A minibinder against an Actinomycetes glycosyl transferase family 1 domain-containing protein

The surface this binder covers is mostly helical, with a little strand and loop alongside, and it presents leucines, alanines and aromatic rings interspersed with positively charged side chains. It belongs to a glycosyl transferase family 1 domain-containing protein from Actinomycetes. The binder has 73 residues, arranged as three helices and a tail.

Target sequence: MKLGFACSWDPVPEPTWSYTPWNLREALRSRAEVVDLGVTHSSLVRLGLKAAHARRVNGQWVSMWRHSRAARFYEESVLRKACSSLAPDAVLQIQDLAVLSRPYFLVQDLSYDVLLELLAREGSLTHFPSLSADSVQWSADRQRRVYASAAGVFAMSRWFADHLVSVTGLPASRVHVVNPGISALSGAVSDDVFARRVSSRRKLLMVGKDFHTKGGDQVVKALSVLRRDVDPAITLTVVGPSAWPLPGEVPDGVSFLGRLPVSELADLYDAHDLFVLPSRFEGFGIAFVEALSRGLPCVGRDAFAMPEIISAGRTGELVRSEEPEDLAKVIASVLADDSIYQHTWDAREETARHYSWGRAADDVVRIAGQG

Starting binder sequence: SKYFDEFEDFLDDYDDARPDEEGDPELRAAFAEVLRNYDAYERRLGREPTEADMDDFLREFEDQFGDDFFSEF

Here is the predicted structure of the unmutated complex.
Amino acid sequence: MKLGFACSWDPVPEPTWSYTPWNLREALRSRAEVVDLGVTHSSLVRLGLKAAHARRVNGQWVSMWRHSRAARFYEESVLRKACSSLAPDAVLQIQDLAVLSRPYFLVQDLSYDVLLELLAREGSLTHFPSLSADSVQWSADRQRRVYASAAGVFAMSRWFADHLVSVTGLPASRVHVVNPGISALSGAVSDDVFARRVSSRRKLLMVGKDFHTKGGDQVVKALSVLRRDVDPAITLTVVGPSAWPLPGEVPDGVSFLGRLPVSELADLYDAHDLFVLPSRFEGFGIAFVEALSRGLPCVGRDAFAMPEIISAGRTGELVRSEEPEDLAKVIASVLADDSIYQHTWDAREETARHYSWGRAADDVVRIAGQG
Amino acid sequence: SKYFDEFEDFLDDYDDARPDEEGDPELRAAFAEVLRNYDAYERRLGREPTEADMDDFLREFEDQFGDDFFSEF
Repeated sequence: MKLGFACSWDPVPEPTWSYTPWNLREALRSRAEVVDLGVTHSSLVRLGLKAAHARRVNGQWVSMWRHSRAARFYEESVLRKACSSLAPDAVLQIQDLAVLSRPYFLVQDLSYDVLLELLAREGSLTHFPSLSADSVQWSADRQRRVYASAAGVFAMSRWFADHLVSVTGLPASRVHVVNPGISALSGAVSDDVFARRVSSRRKLLMVGKDFHTKGGDQVVKALSVLRRDVDPAITLTVVGPSAWPLPGEVPDGVSFLGRLPVSELADLYDAHDLFVLPSRFEGFGIAFVEALSRGLPCVGRDAFAMPEIISAGRTGELVRSEEPEDLAKVIASVLADDSIYQHTWDAREETARHYSWGRAADDVVRIAGQG
Repeated sequence: SKYFDEFEDFLDDYDDARPDEEGDPELRAAFAEVLRNYDAYERRLGREPTEADMDDFLREFEDQFGDDFFSEF
């Protein structure tokens, strides 16, 4: 079977969507004949789309151009032409690019139905600041048309798979849970890392570019509570934002490192005692899996896919409120729990084995081949 | 240059695909602005742009909008 691989690549393709489509395509190439359908934008068309959809939000220019009707039309046209020319037997689409006349599957972590649900609940989409309610509705209607003709949807999480069935209304037989992989972090985790975590637990880590979406404001406030009420030696390292994102100076106990290259992530996780990321919005949460694969327990939010990644009481805990005091209590409980540290250490290799692109590719080929 | 035909083809195809809808004058105006900036760059350069020259133009033009936000989903 010749499998077409369709992805709307960024200008530098490898980092597109945190390496997810690149890693999946490379894993598929060792398991099936893969034809790259190369859905790319002309550089000037891309600039025109960005310019047309640029909006001023909170004093900054934001362009959600990839969600626009014009961008969708462009991608559909490019993909349909490539399909006609290269004639694959079936197509794997990264996200929801087009209705195709050939059998096709989608790979997704979220849907526009999820965004509609958030709009109804919260009144706005703070994590997608230039998307209007009408735009989200149009996109949801279009996406449902793409779903209707799909042979299947590979949902990255059980949470999202359940949402596709119960809210979007897809038949359960067309929805498949295929967890993503992580990049292999360099080097094995040393037993010295575990020994340090047995003897001292005080270094918190947060990694994420979108500070507020990842709950960073709650984390910084919770650190203040922990340093006052639990142990003044507790610290937080913040990685991801290009500049310190809160008013004023970096607080006592916080080490702000900005953006770090992927090659430094293994050492970063290994240098810390607890990964804390109470995200308000999360497609999957690859950073949790990365931390767990290094034996690093996690604190996340009881939302989205985080509860299926973090085994509460075993590999970490989940916070349920926006109150800094509640997050501080949850963090303190994990720091004091020897069994969580032992379970997380013992599970680290199985975590890395399960969240591999090889396993994801095996699942995709097995399911797409059932024809 | 080779890019102008691509613009016109895209915009015409997009309008043609939506015969029951009004055109998108804001979209066409944005594309016209990109073309004006490209024409000005080509005049300043004083020669046919190479691929490296085009990369420089693209970076300079994109800097007007800052970093890409929310390129996922």

The structures and outcomes here are all computed, with each verdict coming from a prediction and none from an experiment. Each step makes one or more swaps in the baseline, meaning the best design so far, and compares the variant with it. Swaps always refer to binder positions.

Step 1 is Y14D, and its predicted effect on binding is strongly unfavorable. In the starting design, Tyr14 on the binder's first helix lies against the target's Arg69, Ala70 and Phe73. Aspartate might seem a reasonable partner for the arginine, but the variant cannot be placed on the target with confidence. The likely explanation is that a short, charged side chain cannot replace a broad ring against this largely nonpolar patch. The starting design remains the baseline.

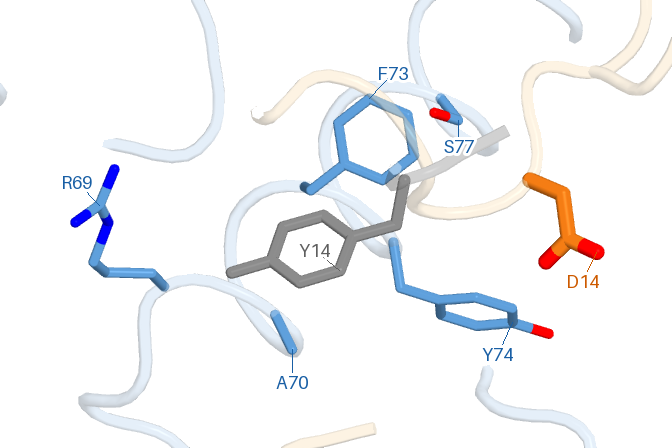
Y14D, with the variant laid onto the earlier pose, showing the old side chain in gray, the new one in orange and target residues including Arg69, Ala70 and Phe73 in blue. These views use one predicted model apiece and draw its polar contacts as dashes; a bond that most other predictions lack is treated as absent in the text.

Step 2 puts L58E on the binder, and predicted binding goes up against the baseline. Leu58, on the third helix, touches the target's Ser43 and Leu47. Glutamate keeps the Leu47 contact and adds salt bridges, or pairings of opposite charges, with the target's Arg46 and Lys50. These plausibly drive the gain, although the whole pose also shifts: binder Glu62 loses its bridge to Arg46, binder Phe65 leaves target Ala51 and Ala54, and binder Glu72 meets target Trp65 and hydrogen-bonds to it. L58E is carried forward.

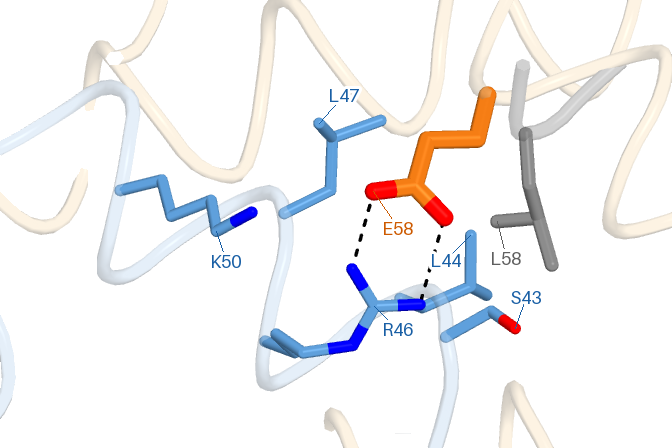
L58E beside target Ser43, Arg46, Leu47 and Lys50.

Given F61L in step 3, binding is expected to diminish. Phe61 on the binder's third helix rests on the target's Leu47, and so does the leucine that replaces it. Small rearrangements follow elsewhere, with target Val45 passing from binder Phe31 to Phe10. The contacts do not clearly explain the loss, though the larger ring may cover Leu47 more fully. The baseline keeps Phe61.

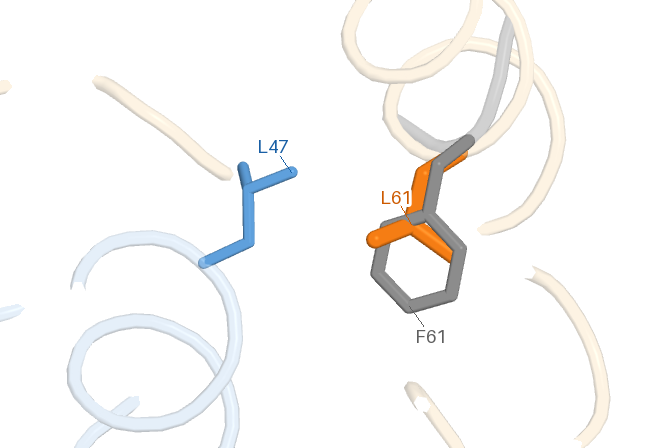
F61L beside target Leu47.

Step 4 combines F7S, Y14I, V34Y and F73E, yielding a binder predicted to grip the target far less firmly than the baseline. Before the swaps, binder Phe7 grazes target Val45, Tyr14 occupies the patch described above, and Val34 on the second helix meets target Leu47. The binder's own Phe73, at the tip of its tail, lies against target Met64 and Phe128. The variant has no reliable placement. Removing three rings and putting a bulky one in place of a valine could disturb packing in several ways, so no single swap can take the blame. None is kept.

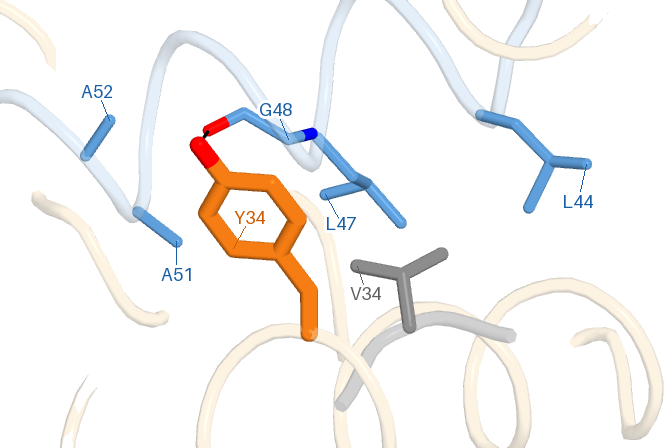
V34Y near target Leu44, Leu47, Gly48 and Ala51.

Step 5 tries Y14D again, now alongside Glu58, and the modelled complex is likely much looser than the baseline's. Binder Tyr14 still covers target Arg69, Ala70 and Phe73 in the baseline, and with aspartate the binding arrangement again becomes uncertain. The salt bridges on the third helix apparently cannot compensate for this change on the first. Tyr14 stays.

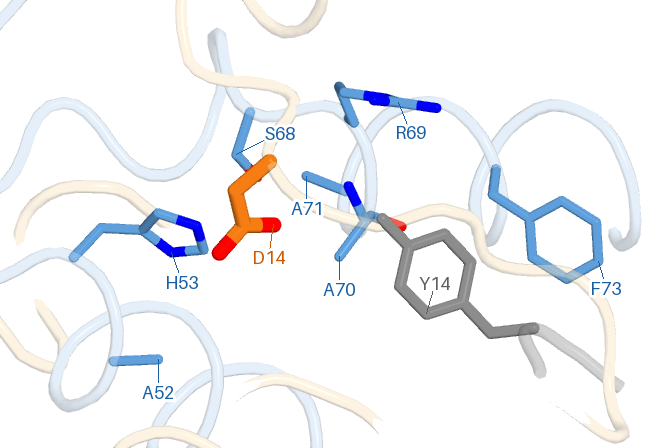
Y14D, with the variant laid onto the earlier pose, near target Arg69, Ala70 and Phe73.

In step 6, the E26R variant's predicted grip is looser than before. Glu26 on the binder's second helix forms a salt bridge with the target's Arg55. Arginine reverses the charge and instead hydrogen-bonds to the backbone of target Ala52 and Ala54, while binder Glu72 loses its hold on target Trp65. The new bonds seem a poor exchange for a complementary charge pair, and the swap is dropped.

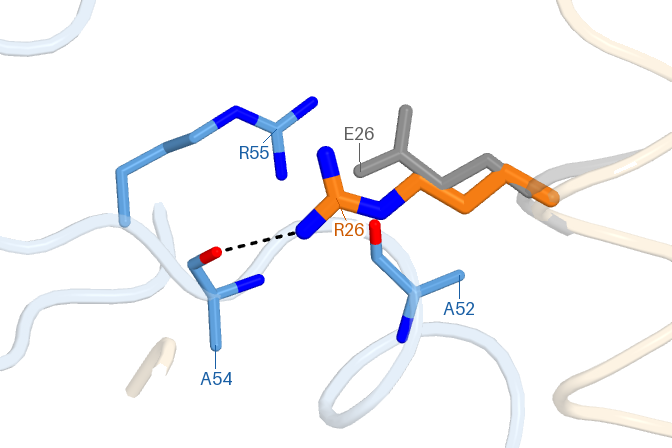
E26R beside target Ala52, Ala54 and Arg55.

Step 7 brings together Y3T, Y14W, E21D and E72Q, and the computed effect is strongly unfavorable for binding. In the baseline, binder Tyr3 touches target Leu44, Tyr14 sits on its usual patch, and Glu21, in the loop after the first helix, pairs with target Arg69. Binder Glu72 hydrogen-bonds to target Trp65 but also lies near the like-charged target Asp10. Glutamine could ease that repulsion, while the other swaps alter reach and shape at existing contacts. With no trustworthy structure for the variant complex, these effects cannot be separated. The baseline is unchanged.

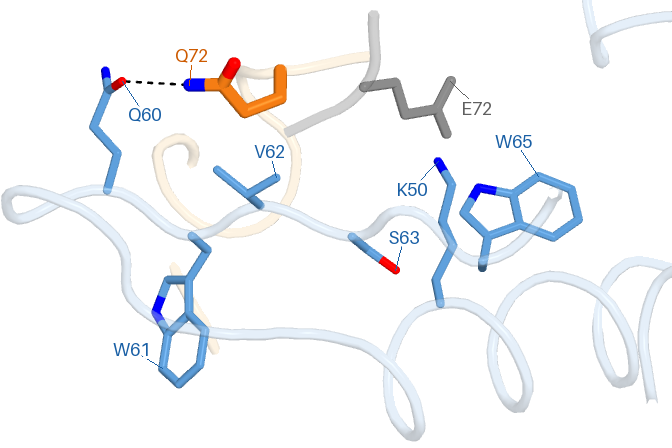
E72Q near target Lys50, Trp61, Val62, Ser63 and Trp65.

Step 8 places E58M on the binder, and predicted binding goes down. Methionine settles against the target's Ser43 and Leu44 but cannot form glutamate's salt bridges to Arg46 and Lys50. Binder Tyr38 also loses touch with target Leu44, and binder Glu72 with target Trp65. Both leucine and methionine rank below glutamate here, which suggests that charge matters more at this position than extra nonpolar surface. Glu58 is retained.

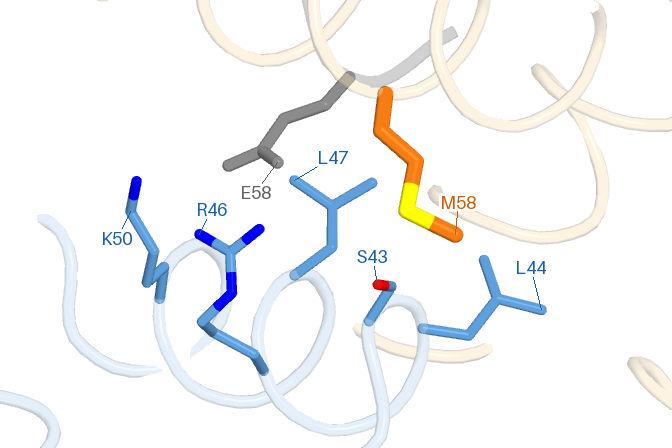
E58M among target Ser43, Leu44, Arg46, Leu47 and Lys50.

Given F7A in step 9, binding is expected to improve greatly. Phe7, on the binder's first helix, only skims target Val45, and alanine makes similarly faint contact with target Leu44 and Val45. Nearby, binder Phe10 gains contact with Val45, while Glu72 in the tail stops packing against target Trp65. Removing an underused ring may let the helix seat more comfortably. However, the same Phe10 contact appears in several lower-ranked variants, so the contacts alone do not explain so large a gain. F7A joins L58E in the baseline.

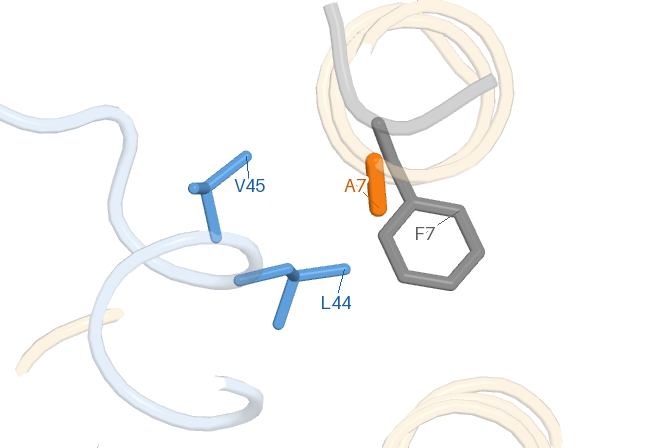
F7A beside target Leu44 and Val45.

Step 10 combines E6H, E62M, D67Y and S71W, yielding a binder predicted to hold the target more firmly than the baseline. On the first helix, Glu6 hydrogen-bonds to target Ser42, whereas His6 bonds to and leans on target Tyr74. On the third, Met62 keeps the contact with target Leu47 but gives up Glu62's salt bridge to Lys50. In the tail, Asp67 has no consistent partner, while Tyr67 reaches target Ala51, Ala54 and Trp61. Binder Ser71 touches target Val62, while Trp71 only brushes Trp65. Elsewhere, binder Phe65 and Asp68 lose contact with target Trp61 and Gln60, respectively. The gain belongs to the group, and all four swaps are carried forward.

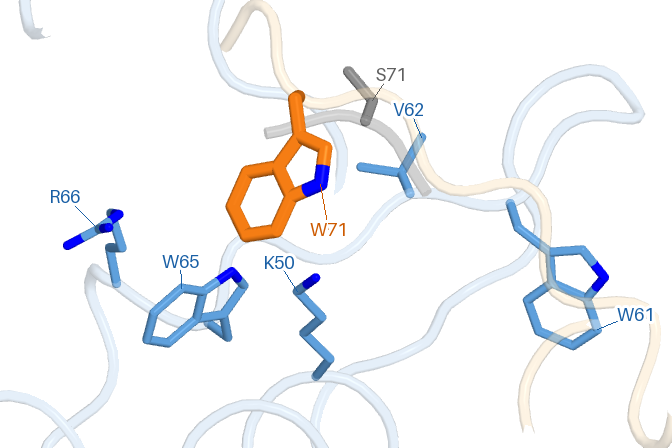
S71W near target Trp61, Val62 and Trp65.

With Y67R in step 11, the modelled complex is likely looser than the baseline's. The binder's Tyr67 lies against target Ala51, Ala54 and Trp61, whereas arginine finds no lasting contact. Alanine methyl groups and a tryptophan ring offer a good surface for an aromatic side chain, and no negative charge for arginine to pair with. This supports a useful role for Tyr67, which stays, though it does not tell us how much of the previous gain comes from replacing aspartate.

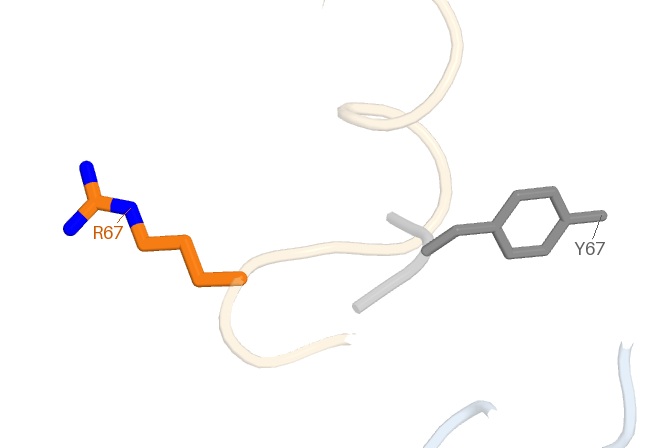
Y67R, with the old binder laid onto the new pose and no target residue close enough to draw.

In step 12, the F57K variant's predicted grip is much looser than before. Phe57 on the binder's third helix presses against target Leu44 and Leu47, while lysine scarcely reaches Leu47. The pose shifts, and although binder Val34 and Phe61 pick up contacts, binder Met62 leaves Leu47 and Tyr67 leaves target Ala51. A charged amine is costly to bury between leucines, so the ring probably helps hold the helix in place in a way lysine cannot. Phe57 remains.

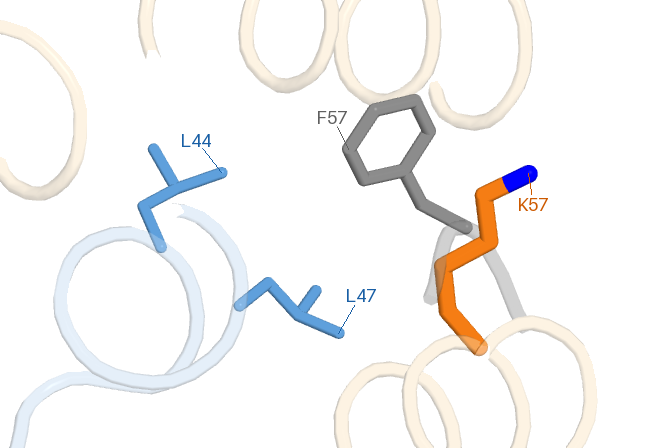
F57K beside target Leu44 and Leu47.

Step 13 is F10Y, with a strongly unfavorable predicted effect on binding. Phe10 on the binder's first helix is surrounded by target Val45, Leu49, Ala70, Phe73 and Tyr74. Tyrosine adds only a hydroxyl group, yet the variant has no dependable docking position. A reasonable inference is that this enclosed site lacks either room for the hydroxyl or a hydrogen-bond partner for it. Even a conservative swap can be disruptive where packing is close. Phe10 is kept.

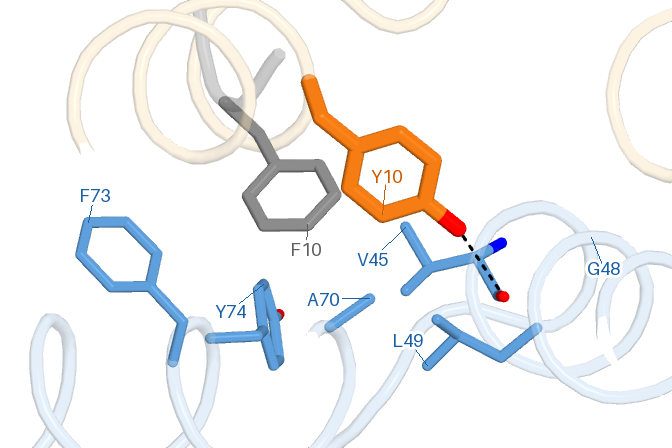
F10Y among target Val45, Leu49, Ala70, Phe73 and Tyr74.

Step 14 puts E58W on the binder, and predicted binding falls sharply. Tryptophan preserves the contact with target Leu47 but forfeits the salt bridges to Arg46 and Lys50. The binder's neighboring Met54 and Met62 also lose their contacts with target Ser43 and Leu47, respectively. As with leucine and methionine, the missing charge is a likely cost, and here bulk may add to it. Glu58 stays in the baseline.

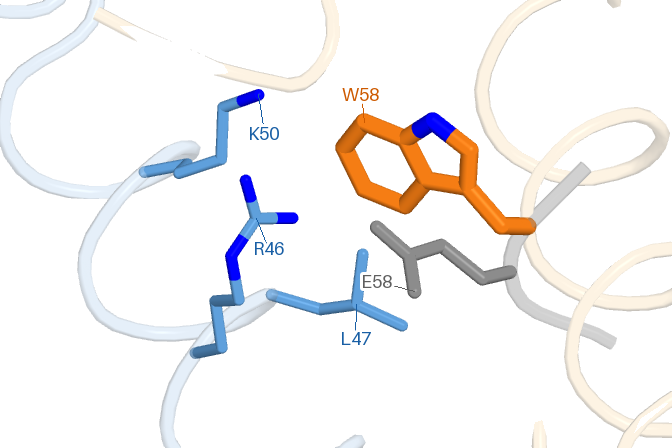
E58W beside target Arg46, Leu47 and Lys50.

Given W71Y in step 15, binding is expected to be essentially unaltered. Trp71 in the binder's tail makes only glancing contact with target Trp65. Tyr71 lies against target Val62 and Pro129, and its backbone hydrogen-bonds to that of Ser63. The binder's Phe73 also gains backbone bonds to target Ser63 and Trp65. Why these additions bring no clear benefit is not evident, though ordering a flexible tail may offset them. The baseline keeps Trp71.

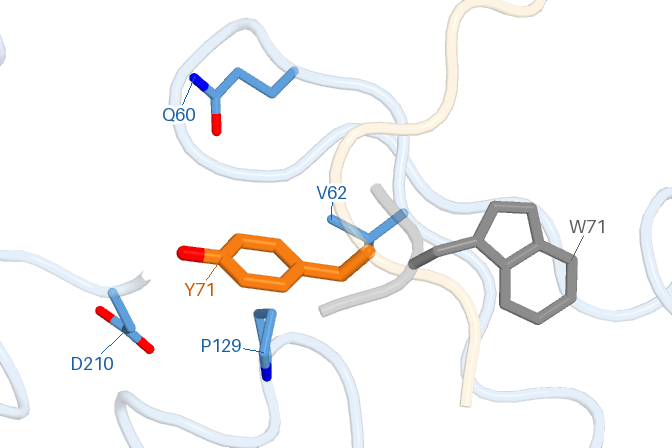
W71Y, with the old binder laid onto the new pose, near target Gln60, Val62, Pro129 and Asp210.

The best design overall is the one from step 10, carrying E6H, F7A, L58E, E62M, D67Y and S71W. It ranks far above the start in predicted binding, and its interface is modelled with confidence.

Final binder sequence: SKYFDHAEDFLDDYDDARPDEEGDPELRAAFAEVLRNYDAYERRLGREPTEADMDDFEREFMDQFGYDFFWEF

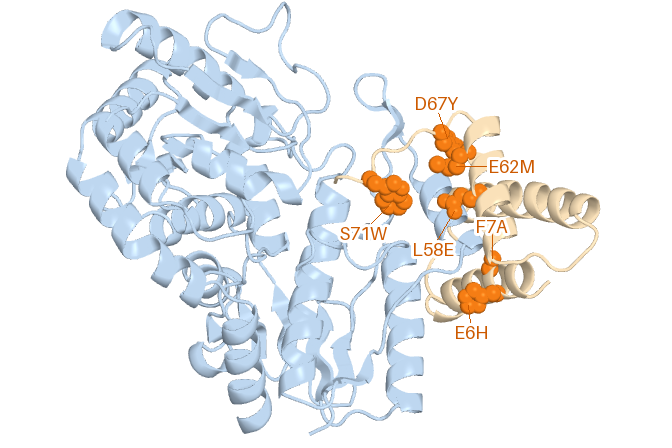
The whole final complex, with the target in pale blue, the binder in pale orange and the side chains that differ from the start as orange spheres.

For this target, the predictions favor a nonpolar center bordered by complementary charges. On the binder's first helix, that means phenylalanine at position 10 and tyrosine at 14, against target Ala70 and Phe73, with a small alanine at 7. On the third helix, it means phenylalanines at 57 and 61 over the target's Leu44 and Leu47 patch. Glutamate is preferred at binder position 58, facing target Arg46 and Lys50, and at 26, facing target Arg55. In the tail, tyrosine suits position 67, while 71 accepts tryptophan or tyrosine about equally. Binder His6 and Met62 are supported only as part of a group. The changes to avoid, by these predictions, are charged residues in place of the rings at 14, 57 and 67, a hydroxyl on the ring at 10, a smaller leucine at 61, and loss of the negative charge at 26 or 58.